# Mutating a minibinder against a Zunongwangia response regulator

The target is a response regulator from Zunongwangia, possibly a single domain of it: MTIILLDDDPITNIINQKVVSSFFPEDSIDVFTNPKQAISCIENMVNEKILLFLDLNMPVLNGWEVLAYLDAHKRFDNIKVIIVSSTPTEGDKRRSYKHSRVKSFIIKPLTYPKVEKLKNDLLLQN

The starting design is an 89-residue minibinder: EDEDEDEDEDLERFEAEYDREWSELYAILRRFYRRGRRRARRRDRDRDRDYERLFKSSDFRKLLDKGLDILRLQQYALEMAREERRRRR

Backbone model:
């Protein structure tokens, strides 16, 4: 499985990479601050399971626009999304779960217990 | 019942303290990052290059690793408190 971290903040990405790798040690982790580069990377991974940690609040192309793009194309059916948000409204959580690929909604920071729970929840899906 | 309420209050306090320490780690690392940006030329403000530059800094990695070690230990303390709560059911 390939894990992708997409957040426009380099500090968040570095911290999240450390935290996520401690629970997913056998999975590769790719890190992006630019959503267009992350999408380009995803387009070259046709035969892989992808778990995308997606920040909602990004300049230029926000997380909702990334979700809409993924949903518009069947070739991205292999992608599961974890929404990560710093200031969610109640509507944000409800809106995110209307997308079937969204498996969890996590309020920043992405802490050790939050990622541990996420891993356990994902294992139960299988 | 009083023990259950005290344990719930203790867990809430530990969780709040844990969140505060995460905020402090972010603040320290962001201060370090801003200091590094002021030294960098303007051409080095590409966000992907900022990510690579931070990974190459020995001082930044030491701060990050030490901060995360502390937070990892606090996670274990939270798990032990939660496990003790479950056993008393």
């Amino acid at each position: 499985m390939t894990i992708i971290l997409l957040d426009d903040d380099p500090i968040t990405n570095i911290i999240n990479q450390k935290v996520v790798s401690s629970f997913f040690p056998e999975d590769s982790i790719d890190v992006f601050t630019n959503p267009k580069q992350a999408i380009s990377c995803i387009e070259n991974m046709v035969n892989e399971k992808i778990l995308l940690f997606l920040d909602l609040n990004m300049p230029v192309l926000n997380g909702w626009e990334v979700l809409a793009y993924l949903d518009a194309h069947k070739r991205f059916d292999n992608i599961k999304v974890i929404i990560v948000s710093s200031t969610p409204t109640e509507g944000d959580k409800r809106r995110s779960y209307k997308h079937s690929r969204v498996k969890s909604f996590i309020i920043k920071p992405l802490t050790y217990p939050k990622v541990e729970k996420l891993k356990n929840d994902l294992l139960l899906q299988n | 019942e009083d023990e259950d309420e005290d344990e719930d209050e203790d867990l809430e306090r530990f969780e709040a303290e844990y969140d505060r320490e995460w905020s402090e780690l972010y603040a320290i690392l962001r201060r370090f990052y801003r200091r590094g940006r002021r030294r960098a030329r303007r051409r080095d403000r590409d966000r992907d290059r900022d990510y690579e530059r931070l990974f190459k800094s020995s001082d930044f990695r030491k701060l990050l690793d030490k901060g995360l070690d502390i937070l990892r230990l606090q996670q274990y303390a939270l798990e032990m408190a939660r496990e003790e709560r479950r056993r008393r059911r």

The site centers on a target helix that displays the nonpolar P10, I11, I14 and I15 alongside the charged K18. The acidic D8 and D9 lie at one edge, and a stretch carrying P109, T111, Y112, P113 and E116 lies at another. Three binder helices cover this surface.

Structures and outcomes here are all computational, with each verdict coming from a structure prediction model's interface score rather than an assay. Every mutation is in the binder, and each design is compared with the parent sequence, the best one so far.

## Design 1: R47K+L54V

What happens when two side chains in helix 2 get smaller? R47 hydrogen-bonds to the backbone of target D8 and touches T33, while L54 rests against target I14.

Prediction: The score is essentially unchanged, and the parent sequence stays. Neither K47 nor V54 keeps a steady hold on the target, but binder Y51 and F55 pick up contact with target P10, which may compensate.

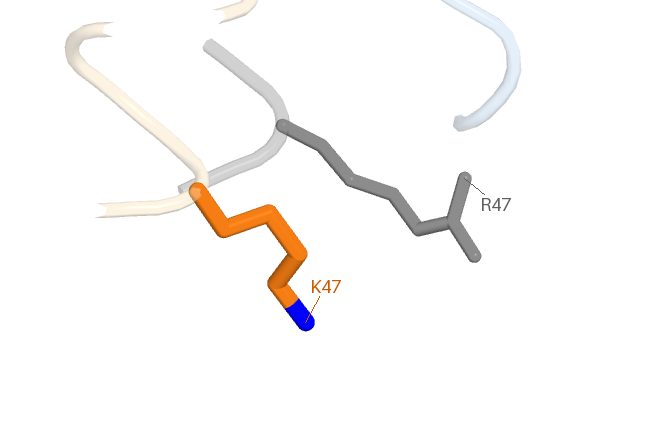
R47K, with the old binder laid onto the new pose and no target residue near enough to draw; close-ups show old side chains in gray, new ones in orange and target residues in blue. Only one of the repeated predictions is pictured each time, with dashes for its possible hydrogen bonds; some don't hold up in repeat predictions, and the text doesn't count them.

## Design 2: L68N

Can a polar amide stand in for leucine in helix 3? L68 lies against target K18 and Y112.

Prediction: The complex is strongly destabilized in the model, which can no longer place the binder reliably. Leucine probably suits the hydrocarbon stem of K18 and the ring of Y112, where an amide could be buried without a hydrogen-bonding partner.

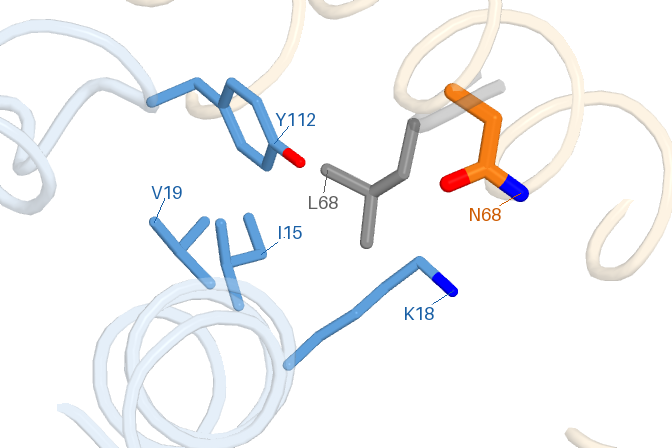
L68N with target I15, K18, V19 and Y112.

## Design 3: Q75F+M80A

How do an added ring and a trimmed methionine affect helix 3? Q75 touches target Y112 and P113 and hydrogen-bonds to E116. M80 has no lasting target contact.

Prediction: Predicted binding is stronger, and this becomes the parent sequence. F75 gives up the hydrogen bond but keeps the same neighbors and reaches target F23, while binder L71 now meets Y112. A80 stays off the interface. An enlarged aromatic cluster is the likely benefit, although the two mutations are not tested separately.

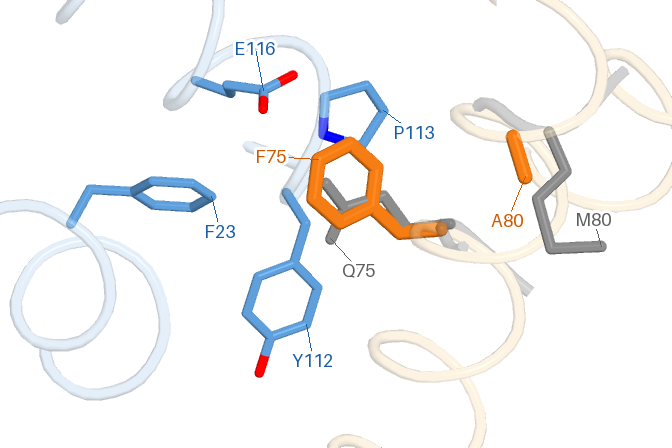
Q75F+M80A with target F23, Y112, P113 and E116.

## Design 4: Y51L

Will leucine serve in place of a tyrosine in helix 2? In the current parent sequence, Y51 sits against target P10.

Prediction: This design is far less likely to bind, by the model, and its placement is uncertain. A broad ring may cover this surface in a way leucine cannot, though the P10 contact alone hardly explains so large a drop.

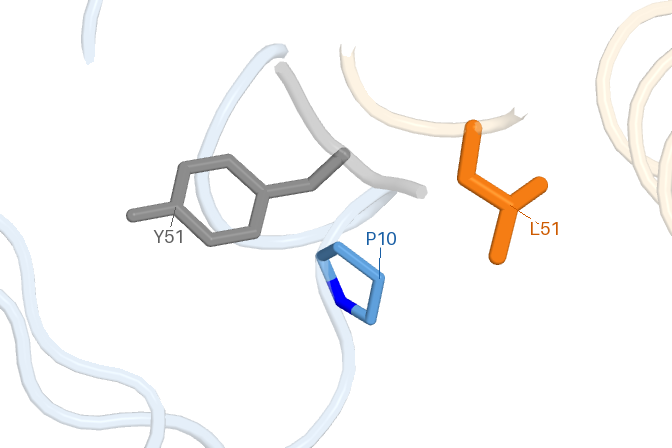
Y51L laid onto the earlier design's pose, with target P10.

## Design 5: R30H+D65N

What if two charged residues become largely neutral? R30, in helix 1, forms a salt bridge with target D9, hydrogen-bonds to T12 and touches I11. D65, in helix 3, pairs with the charge of target K18.

Prediction: The predicted effect is negative. H30 still touches I11, and both salt bridges give way to hydrogen bonds, H30 with D9 and N65 with K18. Weaker electrostatic attraction is a plausible cause, but either mutation could be responsible.

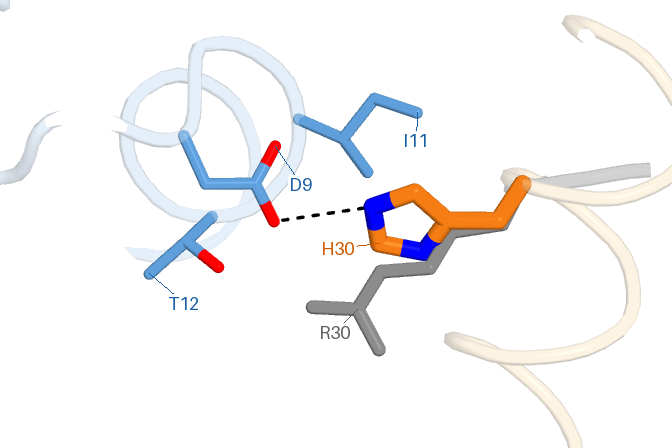
R30H with target D9, I11 and T12.

## Design 6: W22V

Can a small branched residue replace the tryptophan in helix 1? W22 nestles among target V19, P109, T111 and Y112.

Prediction: The design is far inferior by the score, and no dependable binding arrangement emerges. Valine is probably much too small to span the space between the target's helix and its P109 loop.

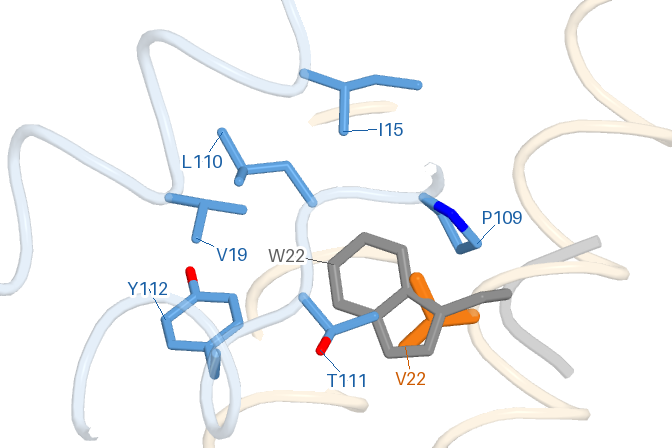
W22V with target I15, V19, P109, L110, T111 and Y112.

## Design 7: L68F+E79H

How does helix 3 respond to a bulkier hydrophobe and one less acid? L68 touches target K18, and E79 sits near the like charge of target E116.

Prediction: Predicted binding is much weaker, with the binder's position left unresolved. Removing a repulsion ought to be harmless, so suspicion falls on crowding by F68, but this pair cannot establish that.

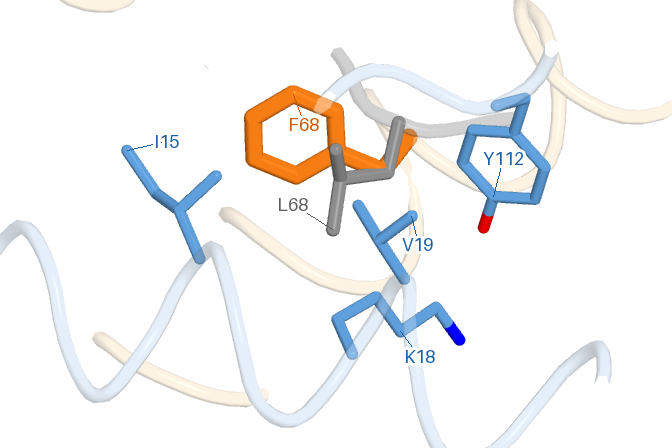
L68F with target I15, K18, V19 and Y112.

## Design 8: Y26Q+L54M

What do two flexible side chains bring? Y26, in helix 1, covers target I11, T12, I15 and P109. L54 only grazes target I11 and I14.

Prediction: The pair is predicted to destabilize the complex. Q26 retains only I15, and M54 finds no steady partner. Since L54 contributes little contact to begin with, losing the ring's coverage at position 26 is the likelier cause.

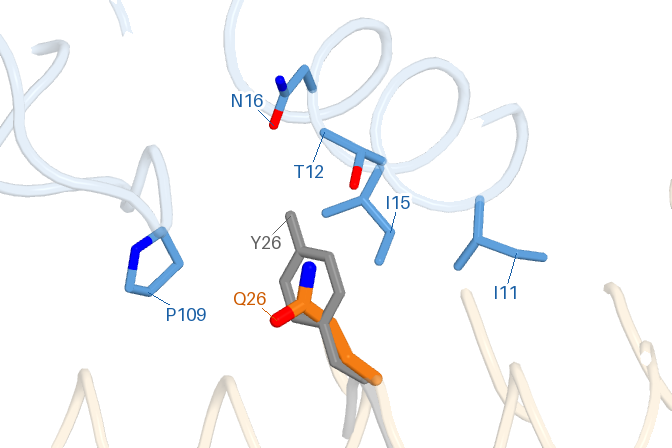
Y26Q with target I11, T12, I15, N16 and P109.

## Design 9: L25F

What does a larger side chain do at position 25 in helix 1? L25 makes no consistent contact with the target.

Prediction: The mutation is predicted to stabilize the complex and is carried forward. F25 reaches target I15, apparently extending the nonpolar cover over the target helix. The gain comes even though binder Y26, R30 and F60 lose touch with target I11.

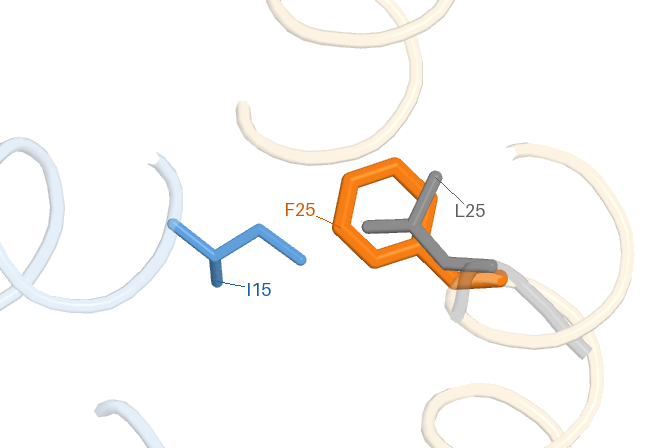
L25F with target I15.

## Design 10: W22F

Is one aromatic residue as good as another at position 22? W22 contacts target V19, P109, T111 and Y112.

Prediction: The predicted effect is strongly negative. F22 keeps those neighbors and adds I15, so its own contacts do not explain the result. Binder F25 and L29 both lose target I15, however, hinting that tryptophan's bulk sets how helix 1 sits.

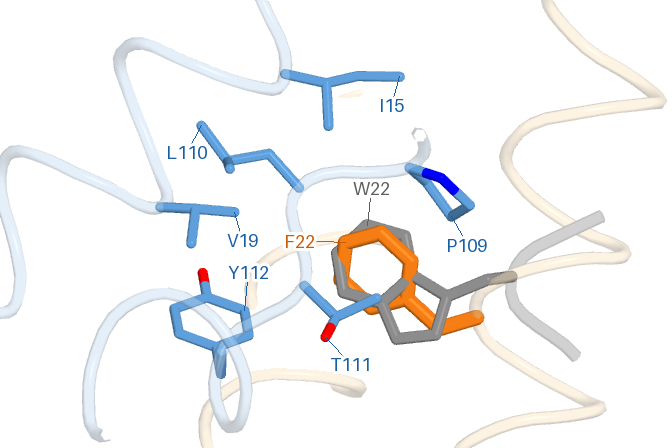
W22F with target I15, V19, P109, L110, T111 and Y112.

## Design 11: Y33L+R72F

What follows from removing a ring in helix 1 and adding one in helix 3? Y33 brushes target I11, and R72 lies along target Y112.

Prediction: By the model, this design is much less likely to bind. L33 touches I11 and F72 still meets Y112, so the contacts offer no clear cause. Arginine's charge and hydrogen-bonding ability may matter beside that tyrosine, but the two mutations cannot be separated here.

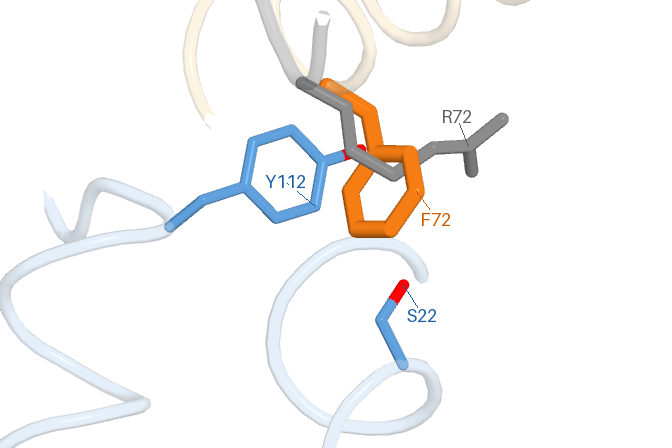
R72F with target S22 and Y112.

## Design 12: W22F+D65N

How does phenylalanine at 22 fare alongside an amide at 65? W22 sits among target V19, P109, T111 and Y112, and D65 forms a salt bridge with target K18.

Prediction: The result is far inferior by the score. F22 adds I15 and L110, N65 scarcely reaches K18, and binder F25 again loses I15. W22F alone causes a large drop, so this says little about D65N.

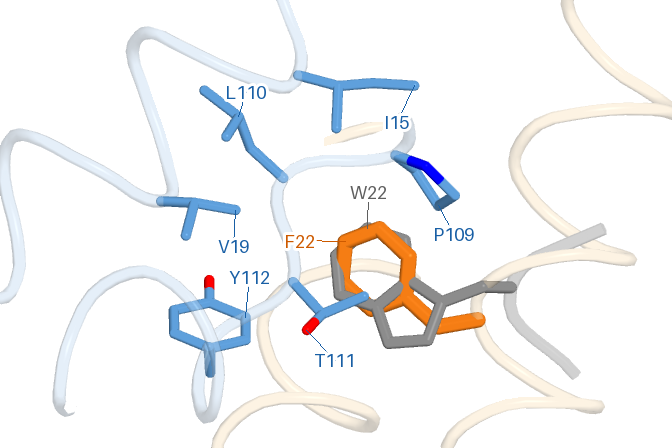
W22F with target I15, V19, P109, L110, T111 and Y112.

## Design 13: L64I+L68Y

Can neighboring leucines in helix 3 take new shapes? L64 touches target I14 and K18, and L68 also touches K18.

Prediction: The predicted complex is greatly destabilized, and the model settles on no trustworthy pose. Designs with asparagine, phenylalanine or tyrosine at 68 all fare this way, suggesting a snug space suited to leucine. I64 may contribute too.

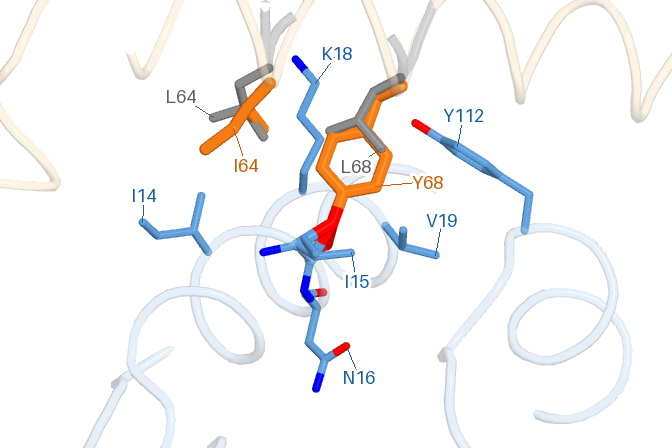
L64I+L68Y with target I14, I15, N16, K18, V19 and Y112.

## Design 14: L71S

What happens with a small polar residue at position 71 in helix 3? L71 leans against target Y112.

Prediction: Predicted binding falls sharply. S71 still touches Y112 but offers little nonpolar surface, and binder W22 loses target P109. Leucine may both shield the tyrosine and support the binder's own helix packing.

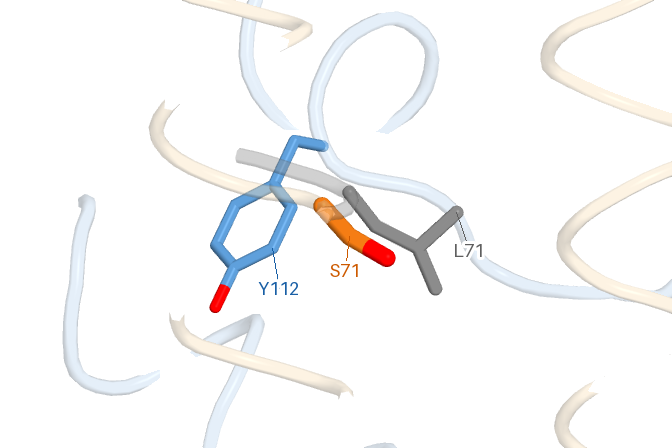
L71S with target Y112.

## Design 15: F55L+E79K

What comes of a smaller hydrophobe and a reversed charge? F55, in helix 2, touches target P10, I11 and I14. E79 remains close to the negative charge of target E116.

Prediction: This design is superior by the score and becomes the parent sequence. L55 keeps only I14, while K79 forms a salt bridge with E116. The bridge between binder D65 and target K18 is lost. Turning repulsion into attraction at 79 is an appealing explanation, though F55L may share the credit.

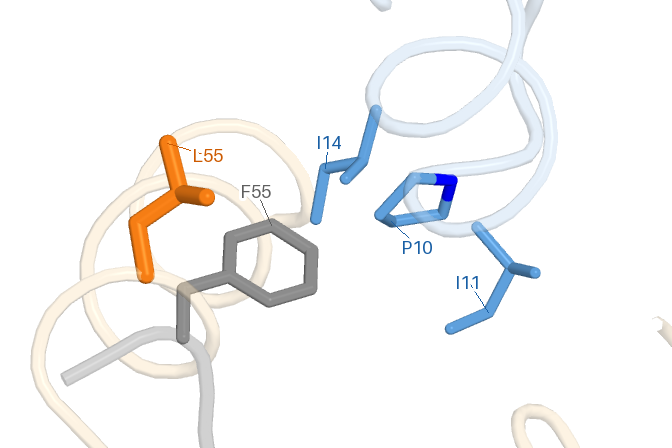
F55L with target P10, I11 and I14.

## Design 16: L64V

What does shortening position 64 do on its own? L64 contacts target I14 and K18.

Prediction: The predicted effect is neutral, so the parent sequence keeps L64. V64 holds on to K18 and trades I14 for I15, and the D65 salt bridge returns. This spot seems to tolerate a smaller aliphatic residue, which further points to L68Y as the problem in design 13.

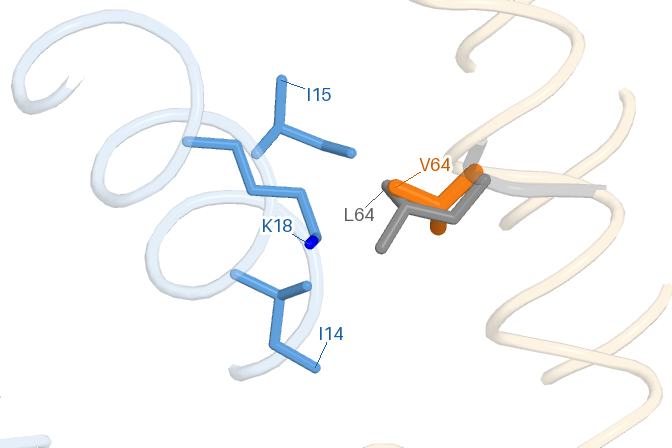
L64V with target I14, I15 and K18.

## Design 17: W22F+R72F

How do phenylalanines at both 22 and 72 behave? W22 now touches target I15, P109, T111 and Y112. R72 both rests on Y112 and hydrogen-bonds to it.

Prediction: The model rates binding as far less likely. F22 adds V19, F72 touches Y112 without the hydrogen bond, and binder F25 once more loses I15. The pattern resembles W22F alone, leaving the share of R72F unclear.

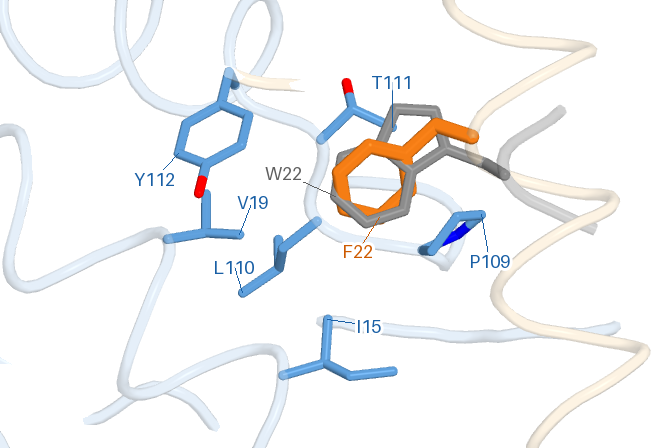
W22F with target I15, V19, P109, L110, T111 and Y112.

## Design 18: D65N+R72F

What if helix 3 gives up an acid and a base together? D65 is now only marginally in contact with target K18, while R72 lies against target Y112 and hydrogen-bonds to it.

Prediction: The pair is predicted to destabilize the complex greatly. N65 gains a hydrogen bond to K18, and F72 stays beside Y112 but cannot form one. Every design containing R72F scores far lower, which implicates it, although it never appears alone.

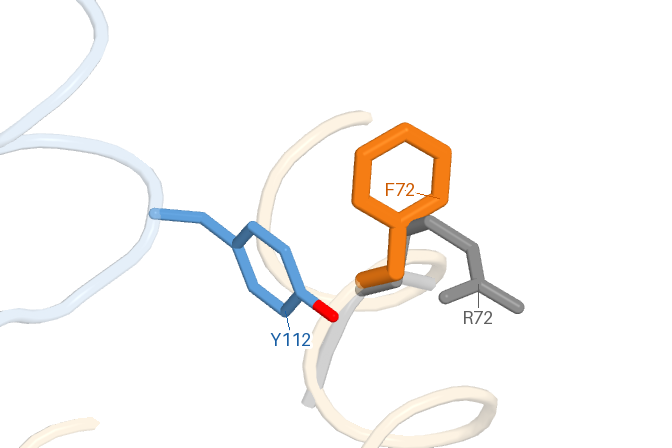
R72F with target Y112.

## Design 19: F60M+L64W

Can bulk move from one position in helix 3 to another? F60 covers target I11 and I14, and L64 touches I14 and K18.

Prediction: Predicted binding is far weaker, and the binder has no well-defined placement. Tryptophan may overfill a space that accepts leucine or valine, and methionine may cover the isoleucines less well than a ring.

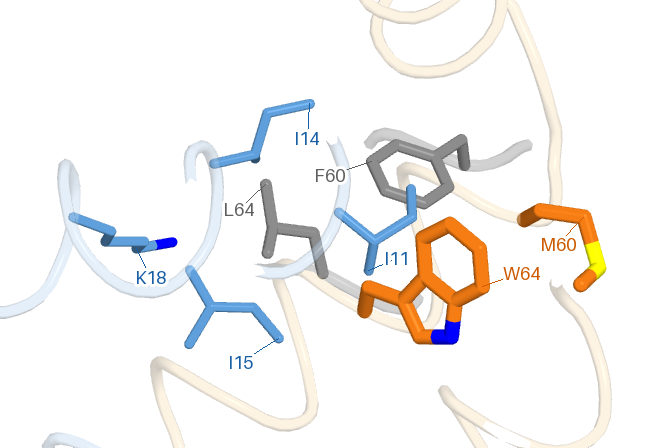
F60M+L64W with target I11, I14, I15 and K18.

## The resulting design

The best sequence is design 15, which carries L25F+F55L+Q75F+E79K+M80A relative to the start: EDEDEDEDEDLERFEAEYDREWSEFYAILRRFYRRGRRRARRRDRDRDRDYERLLKSSDFRKLLDKGLDILRLQFYALKAAREERRRRR

It is far superior to the starting design by the score, and its interface is predicted with confidence.

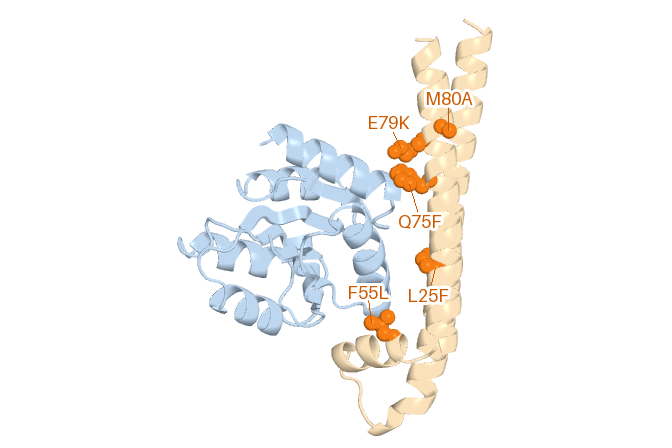
The whole final complex, with the target in pale blue, the binder in pale orange and side chains that differ from the start as orange spheres.

## What this target wants from a binder

The predictions favor broad nonpolar cover over target P10, I11, I14 and I15, and around Y112. Single mutations give the clearest support: tryptophan at binder position 22, phenylalanine at 25, tyrosine at 51, and leucine at 68 and 71. Paired mutations suggest, less firmly, keeping aromatic rings at 26, 60 and 75.

Around that core, the model appears to prefer complementary polar groups: binder R30 by target D9, K79 by E116 and R72 by Y112. These preferences also rest on paired mutations. Positions 47 and 54 look more forgiving, and 64 accepts leucine or valine.

The predictions argue against shrinking W22, even to phenylalanine, replacing Y51 with leucine, or putting small polar residues at 68 or 71. Large rings at 64, 68 and 72 are also suspect, as is an acid facing target E116.